The starting design is a 65-residue minibinder that sits against a DUF3558 domain-containing protein, meeting it with two strands and the loops beside them.

Target sequence: MTGKPRASAARLSLAVLLLTGVAACGDPQEYTVPSKACDRVVSKDELGALLPSGAELSDEPWVSDNSFSCQIYVDGLTQLAFTEHSGQRKFDVSADAKSGRLGGFDQLRASDVSDNAVVSHTRSVVMAPCPKAGRNYILDLELPNAEGDHSDDIERFVRSYLPTGLAAMGC

Starting binder sequence: MRYSLIIFLRDEDGDITLRITGVDVDVKSEEELDEIIEKIKEFLKKLFKPKKVTIFRLKIPPSED

Backbone model:
């Protein structure tokens, strides 16, 4: 009558969890992922990959000296934020991220989105030339509430967005 | 209410000289948040003497498991 559960039930549970994990790629987003955020054209697919499911999406542009910022909210929480600046003097983004002058990186790696770019699990900084200004464009993106490794999805988004950001900032 | 702050220090040319992230604060009101932000600005101005300090506040969920 009495007996401890045997390993067979635990094995079945692991198999079910693995199959459920594969199905998670169909994460339902009840809101419609937009093709514009803060009046910037964005890739719906690449943006959608960075956002959690939820009922309501909204965005808020922020005006800052010499920069543009955008926050995207899902159900009232900031799920993606980016800032752009077109008047930045050149610096080595990777070196500054490693030294801590640019804080907020975990599992930092270089990215080929530009000649001067890094990505981490939840953040990216991309610098690119701004020839018309004789200076540099910098894009700084963060997922403040994300957990785990989103570096590939972030890299795809910033790669798709970079031409739009350069154009919007007069580069 | 819980916020994560992103802080930029800028020089006379408007160039970012320092970016600080991961400063999370729990506050009871927006007025309390404003007070904390002003104290942080005051501290950073004394320590680094930047031309300008800009702070963004990102709304995040409470820390609990």
């Amino acid at each position: 009558m009495t007996g401890k559960p045997r390993a067979s039930a635990a094995r079945l549970s692991l198999a079910v969890l693995l199959l459920t994990g594969v199905a998670a790629c169909g994460d339902p987003q009840e809101y419609t992922v937009p093709s514009k955020a803060c009046d910037r054209v964005v890739s719906k697919d690449e943006l959608g990959a960075l956002l959690p499911s939820g009922a309501e999406l909204s965005d808020e542009p922020w005006v800052s000296d010499n920069s543009f910022s955008c926050q995207i909210y899902v159900d009232g929480l900031t799920q993606l934020a980016f800032t752009e600046h077109s008047g930045q003097r050149k610096f080595d983004v990777s070196a500054d991220a490693k030294s801590g002058r640019l804080g907020g990186f975990d599992q930092l790696r270089a990215s080929d989105v530009s000649d001067n770019a890094v990505v981490s699990h939840t953040r990216s900084v991309v610098m690119a030339p701004c020839p018309k200004a004789g200076r540099n464009y910098i894009l700084d993106l963060e997922l403040p509430n994300a957990e785990g490794d989103h570096s590939d999805d972030i890299e795809r988004f910033v790669r798709s967005y970079l031409p739009t950001g350069l154009a919007a900032m007069g580069c | 209410m819980r916020y994560s702050l992103i802080i930029f220090l800028r020089d006379e040319d408007g160039d970012i000289t320092l970016r600080i992230t991961g400063v999370d604060v729990d506050v009871k009101s927006e007025e309390e948040l404003d007070e904390i932000i002003e104290k942080i600005k005051e501290f950073l101005k004394k320590l680094f003497k930047p031309k300008k300090v800009t702070i963004f506040r990102l709304k995040i969920p409470p820390s609990e498991d």

In the binder's second strand, Arg19 pairs backbone to backbone with target Arg101 and Gly103, while its side chain forms salt bridges with target Asp140 and Glu142. The preceding loop offers Asp11 and Asp15 to target Arg89. In the fourth strand, binder Phe56 rests on target Trp62 and Ser69, binder Leu58 lies against target Gln71, Thr78 and Pro144, and binder Lys59 pairs with the backbone of target Thr78.

Nothing here is measured in a lab: the structures are predicted, and each effect is judged from the computed interface. Every design is compared with its parent, the best design up to that point.

The first mutation is p.Asp11Leu, and predicted binding is weaker. In the parent, this loop aspartate forms a salt bridge with target Arg89, which leucine cannot do. Losing that charge pair is a plausible cause, but the variant cannot be placed reliably on the target, so its contacts are unknown.

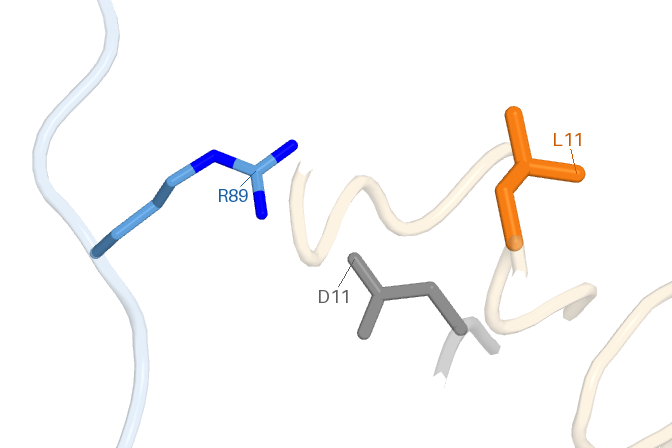
Binder p.Asp11Leu is overlaid on the parent's pose near target Arg89, with the old side chain gray, the new one orange and target residues blue. In every panel, a dashed line is a polar contact in that particular model; the discussion ignores those that don't recur across predictions.

With p.Gly14Thr, in the same loop, the design is predicted to bind more weakly. The glycine only grazes target Asn66, and the threonine variant has no dependable pose. Glycine allows backbone angles that a branched side chain resists, so the cost may lie in the shape of the loop.

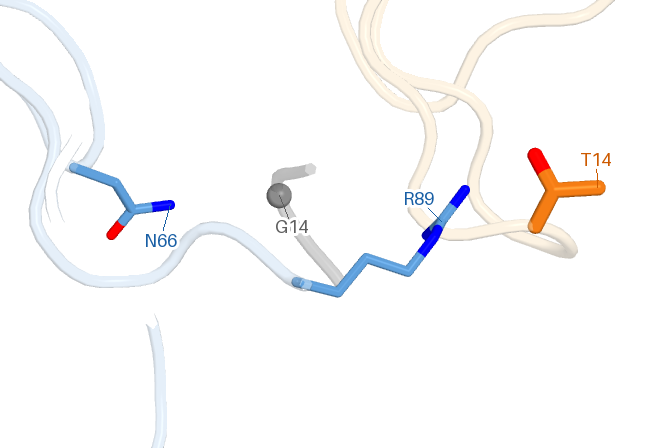
Binder p.Gly14Thr is overlaid on the parent's pose beside target Asn66 and Arg89.

In the first strand, p.Arg10Thr leaves predicted affinity about the same. The arginine brushes target Ser67 and His85, whereas threonine has no lasting partner. Elsewhere, the backbone of binder Gly14 gains a hydrogen bond to target His85, and binder Arg19 loses its salt bridge with target Glu142. The starting design remains the parent.

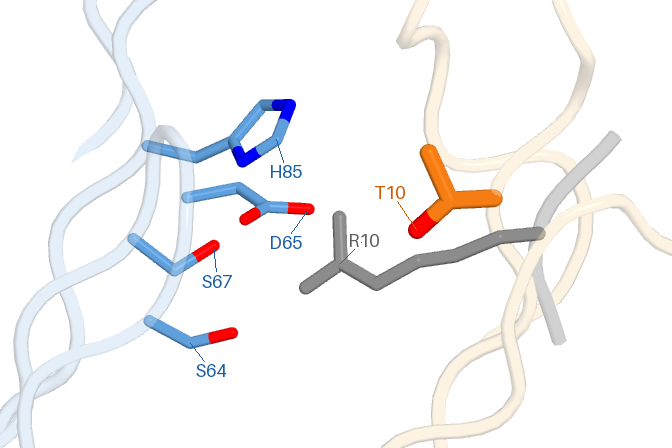
Binder p.Arg10Thr is shown with target Ser64, Asp65, Ser67 and His85.

After the fourth strand comes a loop, where p.Ile60Leu gives stronger predicted binding. Isoleucine packs against target Asn145, while leucine only skims target Leu77 and Asn145. Farther away, binder Phe8 settles onto target Thr83, and binder Arg19 loses its hydrogen bonds to target Gly103. The local contacts do not explain the gain. This design becomes the parent.

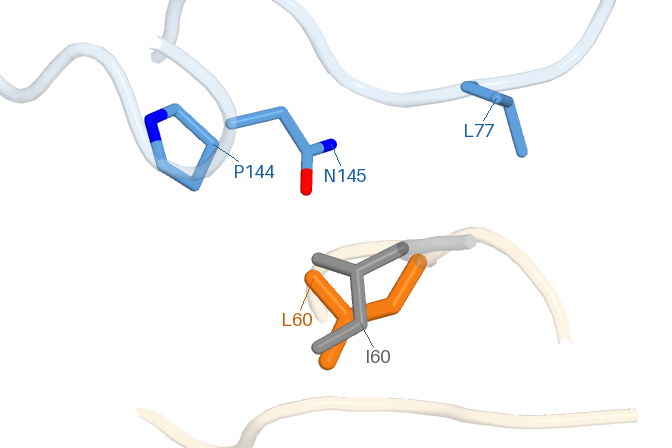
Target Leu77, Pro144 and Asn145 are drawn around binder p.Ile60Leu.

Predicted affinity is lower with p.Ile6Lys, in the first strand. Isoleucine hardly reaches target Glu142, and lysine forms a salt bridge with it. However, binder Phe8 comes off target Thr83, and the backbones of binder Ile16 and Thr17 lose their hydrogen bonds to target Arg101. In this parent, the new charge pair apparently fails to repay what is disturbed around it.

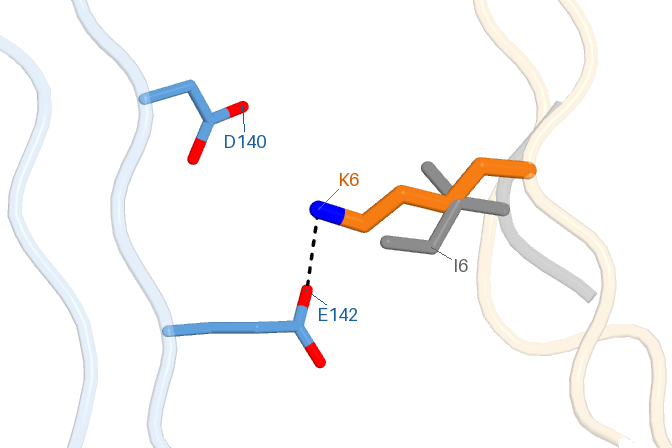
Binder p.Ile6Lys appears with target Asp140 and Glu142.

The design carrying p.Thr54Tyr, in the fourth strand, is predicted to bind more weakly. Threonine makes glancing contact with target Ser64, and tyrosine packs against target Trp62. Meanwhile, backbone hydrogen bonds disappear between binder Gly14 and target Gln88, and from binder Ile16 and Thr17 to target Arg101. Making room for the ring may shift the binder at the expense of these other contacts.

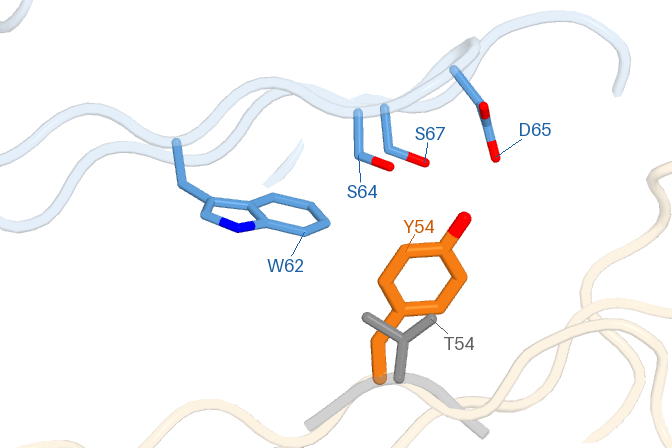
Binder p.Thr54Tyr is shown among target Trp62, Ser64, Asp65 and Ser67.

Back in the first strand, p.Phe8His makes predicted binding weaker. Phenylalanine lies against target Thr83 and His85, and histidine keeps only the Thr83 contact. Binder Ile16 also loses its packing with target Gln88, although binder Asp11 gains a salt bridge with target Arg89. The smaller, more polar ring probably covers this patch of the target's sheet less well.

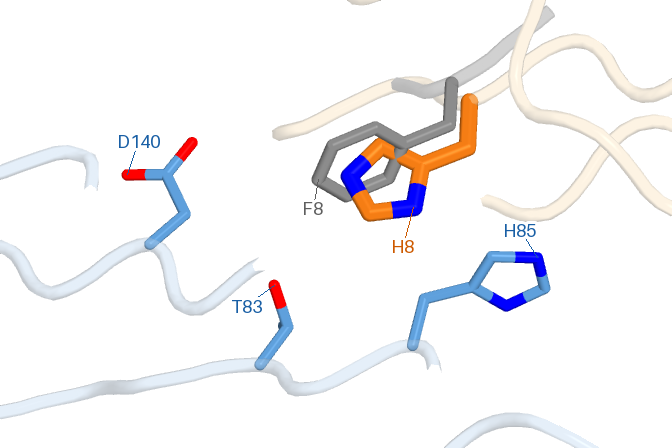
Target Thr83, His85 and Asp140 accompany binder p.Phe8His.

For p.Arg57Ile, in the fourth strand, predicted affinity is lower. Both residues hydrogen-bond to target Gln71 through the backbone, so the direct contact offers no explanation. The visible loss lies elsewhere, in the salt bridge from binder Arg19 to target Glu142. A side chain can matter even when only its backbone meets the target.

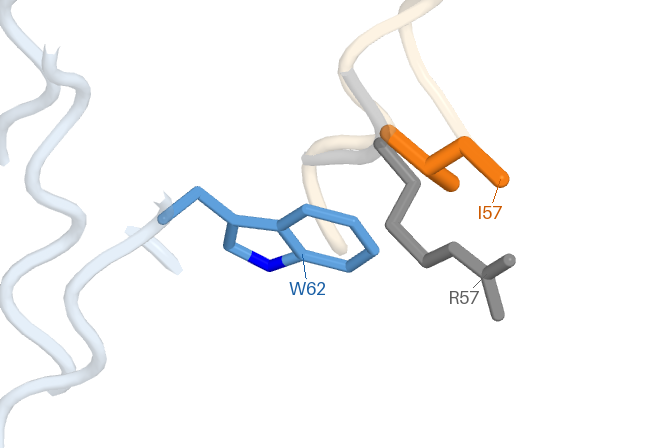
Binder p.Arg57Ile is drawn with target Trp62.

With p.Arg10Glu, the design is predicted to bind more tightly. In the current parent, the arginine hydrogen-bonds to target Ser67 and His85, whereas glutamate holds no steady contact. Other contacts rearrange: binder Arg19 gains a hydrogen bond to target Thr83 and leaves target Arg123's side and its salt bridge with target Glu142, binder Thr21 bonds to the backbone of target Gly104, and binder Leu60 packs against target Pro144.

Since threonine at position 10 makes little difference in the starting design, removing arginine may not be the whole story. Negative charge could suit a site bearing several arginines, even without a direct partner. Glu10 joins Leu60 in the parent.

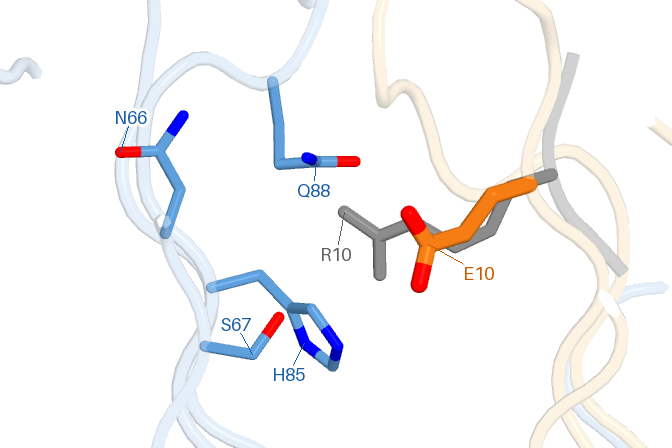
Binder p.Arg10Glu is shown with target Asn66, Ser67, His85 and Gln88.

On this parent, p.Ile6Lys is tried again, and predicted affinity is higher. Where isoleucine only grazes target Glu142, lysine now bridges both target Asp140 and Glu142, despite lying near the positive target Arg123. Binder Arg19 moves away from that arginine and loses its hydrogen bond to target Thr83 and its packing against target Asp140.

The two backgrounds tested with lysine differ only at position 10, so the value of this mutation depends on that residue. Perhaps the rearrangement that accompanies Glu10 leaves the acidic pair more available. Lys6 is carried forward.

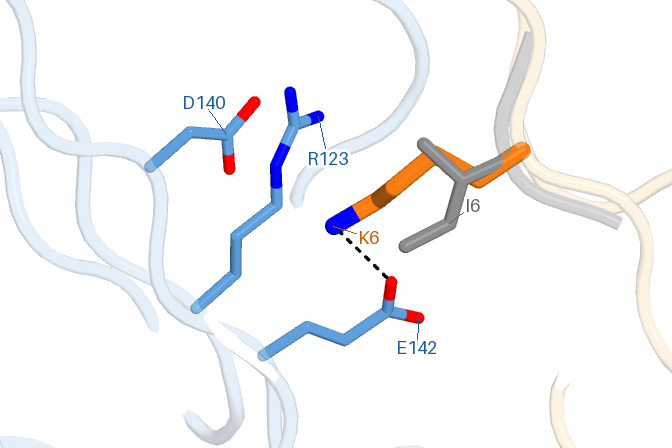
Binder p.Ile6Lys appears with target Arg123, Asp140 and Glu142.

The double mutation p.Asp15Asn/p.Phe56Ile leaves predicted binding essentially unchanged. In the loop, asparagine retains aspartate's packing and hydrogen bond with target Arg89 but loses its salt bridge with target Arg135. In the fourth strand, phenylalanine's packing against target Trp62, Ser69 and Thr83 gives way to light contacts. Gains elsewhere, including a salt bridge from binder Asp11 to target Arg89, may compensate. The two effects cannot be separated, and neither mutation is kept.

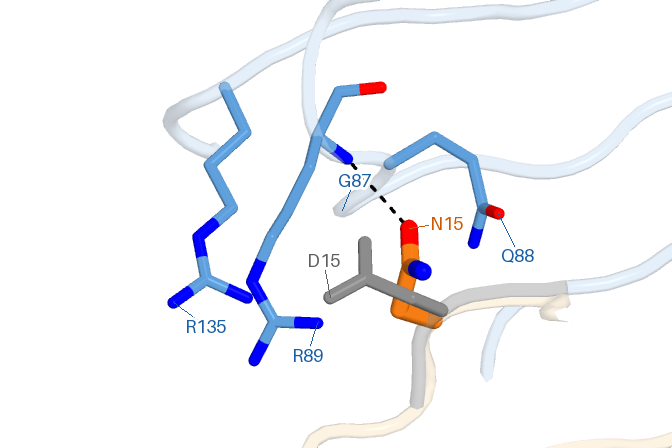
Binder p.Asp15Asn is shown with target Gly87, Gln88, Arg89 and Arg135.

Alone, p.Asp15Gln gives about the same predicted affinity as the parent. Glutamine gives up the salt bridge with target Arg135, keeps the contacts with target Arg89, and adds packing and a hydrogen bond with target Gln88. Binder Asp11 again pairs with target Arg89. A neutral polar side chain seems adequate here, though the parent retains aspartate.

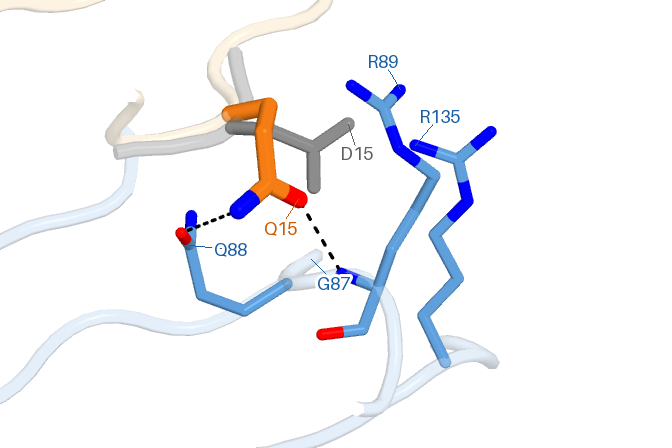
Target Gly87, Gln88, Arg89 and Arg135 are drawn around binder p.Asp15Gln.

Predicted binding is weaker with p.Leu60Glu. Leucine lightly touches target Leu77, Pro144 and Asn145, and glutamate brushes only Leu77 and Asn145. The neighbouring binder Pro61 also stops packing against target Asn145. A likely reason is that the carboxylate finds no positive partner on this uncharged, partly hydrophobic patch.

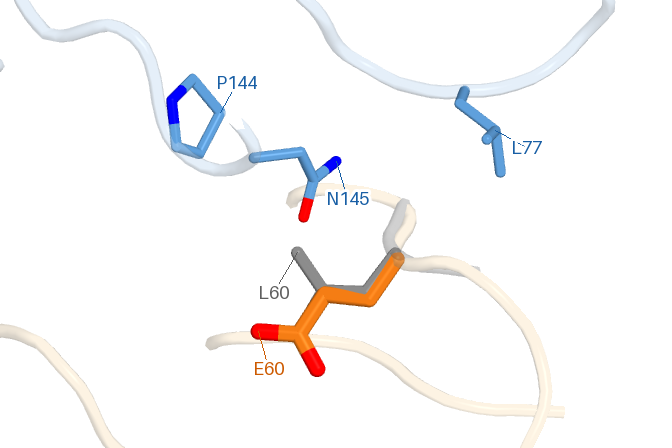
Binder p.Leu60Glu appears beside target Leu77, Pro144 and Asn145.

Just beyond the second strand, p.Thr21Tyr makes no appreciable difference to predicted affinity. Threonine hydrogen-bonds to the backbone of target Gly104. Tyrosine instead packs against target Leu102, Arg123 and Asp140 and hydrogen-bonds to the latter two. Binder Lys6, however, loses its salt bridge with target Asp140, suggesting that the two side chains compete for one partner. Thr21 stays.

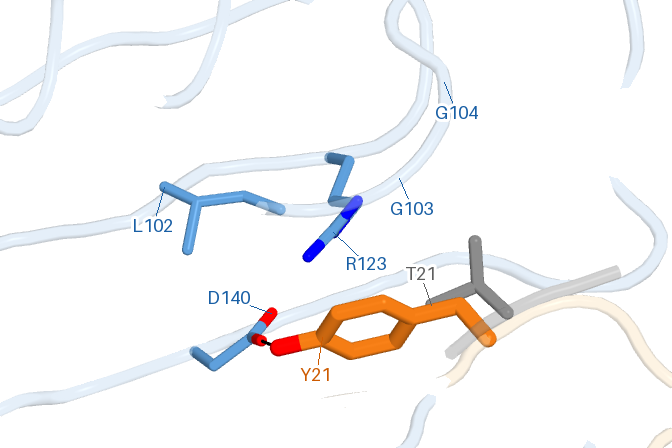
Binder p.Thr21Tyr is shown with target Leu102, Gly103, Gly104, Arg123 and Asp140.

The p.Gly14Asn design is predicted to bind about as tightly as the parent and is not kept. Both residues make the same backbone hydrogen bond to target Gln88. Asparagine adopts glycine-like turn conformations more readily than threonine does, which would fit both results at this position, although they come from different parents.

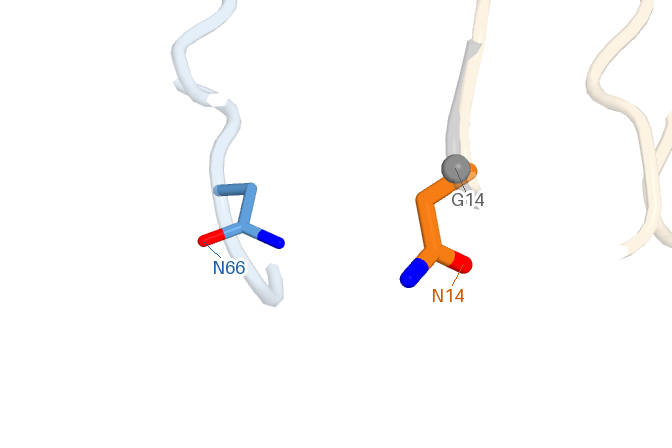
Binder p.Gly14Asn is drawn with target Asn66.

At the end of that loop, p.Ile16Tyr lowers predicted affinity. Tyrosine preserves isoleucine's packing against target His85 and its backbone bond to target Gln88, and adds a hydrogen bond to target Ser67. Yet salt bridges vanish between binder Asp15 and target Arg135 and between binder Arg19 and target Asp140, as does the bond from binder Gly14 to target Gln88. The bulkier ring may displace its neighbours.

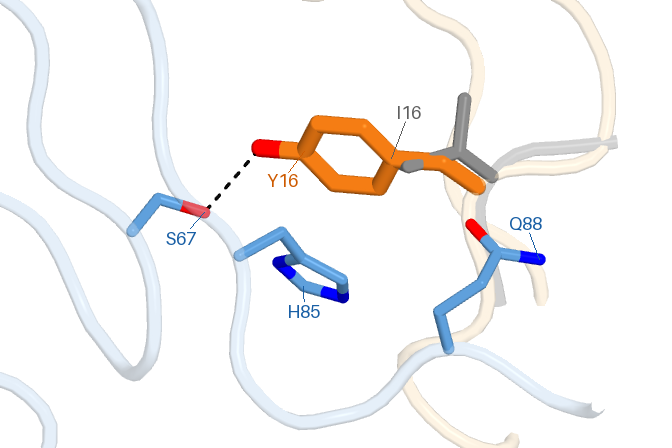
Target Ser67, His85 and Gln88 accompany binder p.Ile16Tyr.

With p.Arg19Ile/p.Leu60Thr, predicted binding is stronger. Binder Ile19 gives up arginine's salt bridge with target Asp140 but keeps the backbone pairing with target Arg101 and Gly103 and the packing against target Leu102. Binder Thr60 rests against target Asn145, which leucine only skims. Binder Ile16 and Thr17 also regain their backbone bonds to target Arg101.

Isoleucine favors strand conformations, and with binder Lys6 serving the acidic pair, a second positive charge may be dispensable. Still, neither mutation is tested alone, so the credit belongs to the pair. Both are carried forward.

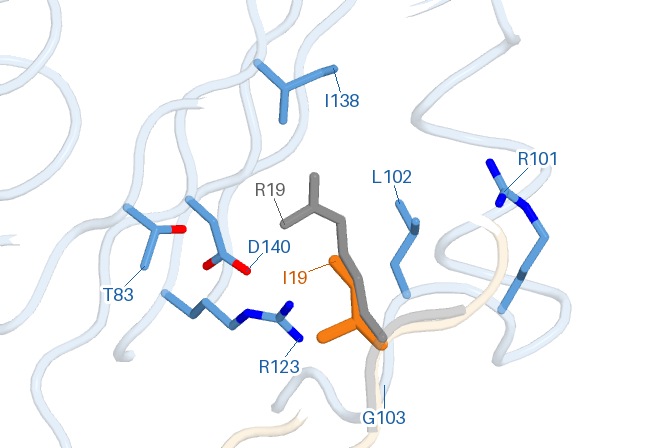
Binder p.Arg19Ile is shown with target Thr83, Arg101, Leu102, Gly103, Arg123, Ile138 and Asp140.

In the binder's tail, p.Pro61Leu leaves predicted affinity about level. Proline packs against target Leu77 and Asn145. Leucine keeps the first contact and exchanges the second for a backbone hydrogen bond, apparently an even trade. The parent keeps proline.

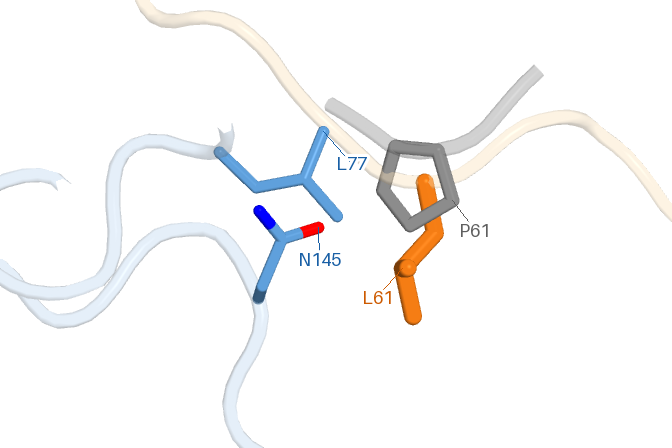
Binder p.Pro61Leu appears with target Leu77 and Asn145.

The best design of the series is p.Ile6Lys/p.Arg10Glu/p.Arg19Ile/p.Ile60Thr relative to the start. Its predicted affinity is far higher than the starting design's, and its interface is modelled with confidence.

Final binder sequence: MRYSLKIFLEDEDGDITLIITGVDVDVKSEEELDEIIEKIKEFLKKLFKPKKVTIFRLKTPPSED

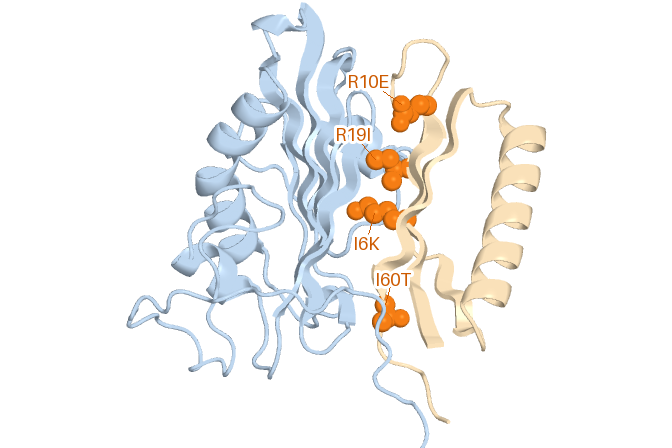
The whole final complex shows the target in pale blue and the binder in pale orange, with side chains that differ from the start as orange spheres.

Against this target, the predictions favor a binder anchored by backbone hydrogen bonds in two places. Binder positions 14 to 19 engage target Gln88, Arg101 and Gly103, while positions 57 and 59 engage target Gln71 and Thr78. Hydrophobic side chains fill in around them: phenylalanine at 8 against target Thr83 and His85, isoleucine at 16 against target His85, and leucine at 58 against target Pro144, though that leucine is never varied. Binder Phe56 covers target Trp62, but isoleucine is tolerated there alongside Asn15.

For charge, the predictions favor lysine at binder position 6 facing target Asp140 and Glu142, provided position 10 is glutamate rather than arginine. In that setting, they favor isoleucine at 19 together with threonine at 60. The binder loop near target Arg89 does well with aspartate at 11, glycine or asparagine at 14, and a polar residue at 15.

They disfavor leucine at binder position 11, threonine at 14, histidine at 8, isoleucine at 57 and glutamate at 60. They also disfavor tyrosine at 16 or 54, where the large ring gains a local contact while hydrogen bonds or salt bridges are lost elsewhere in the interface.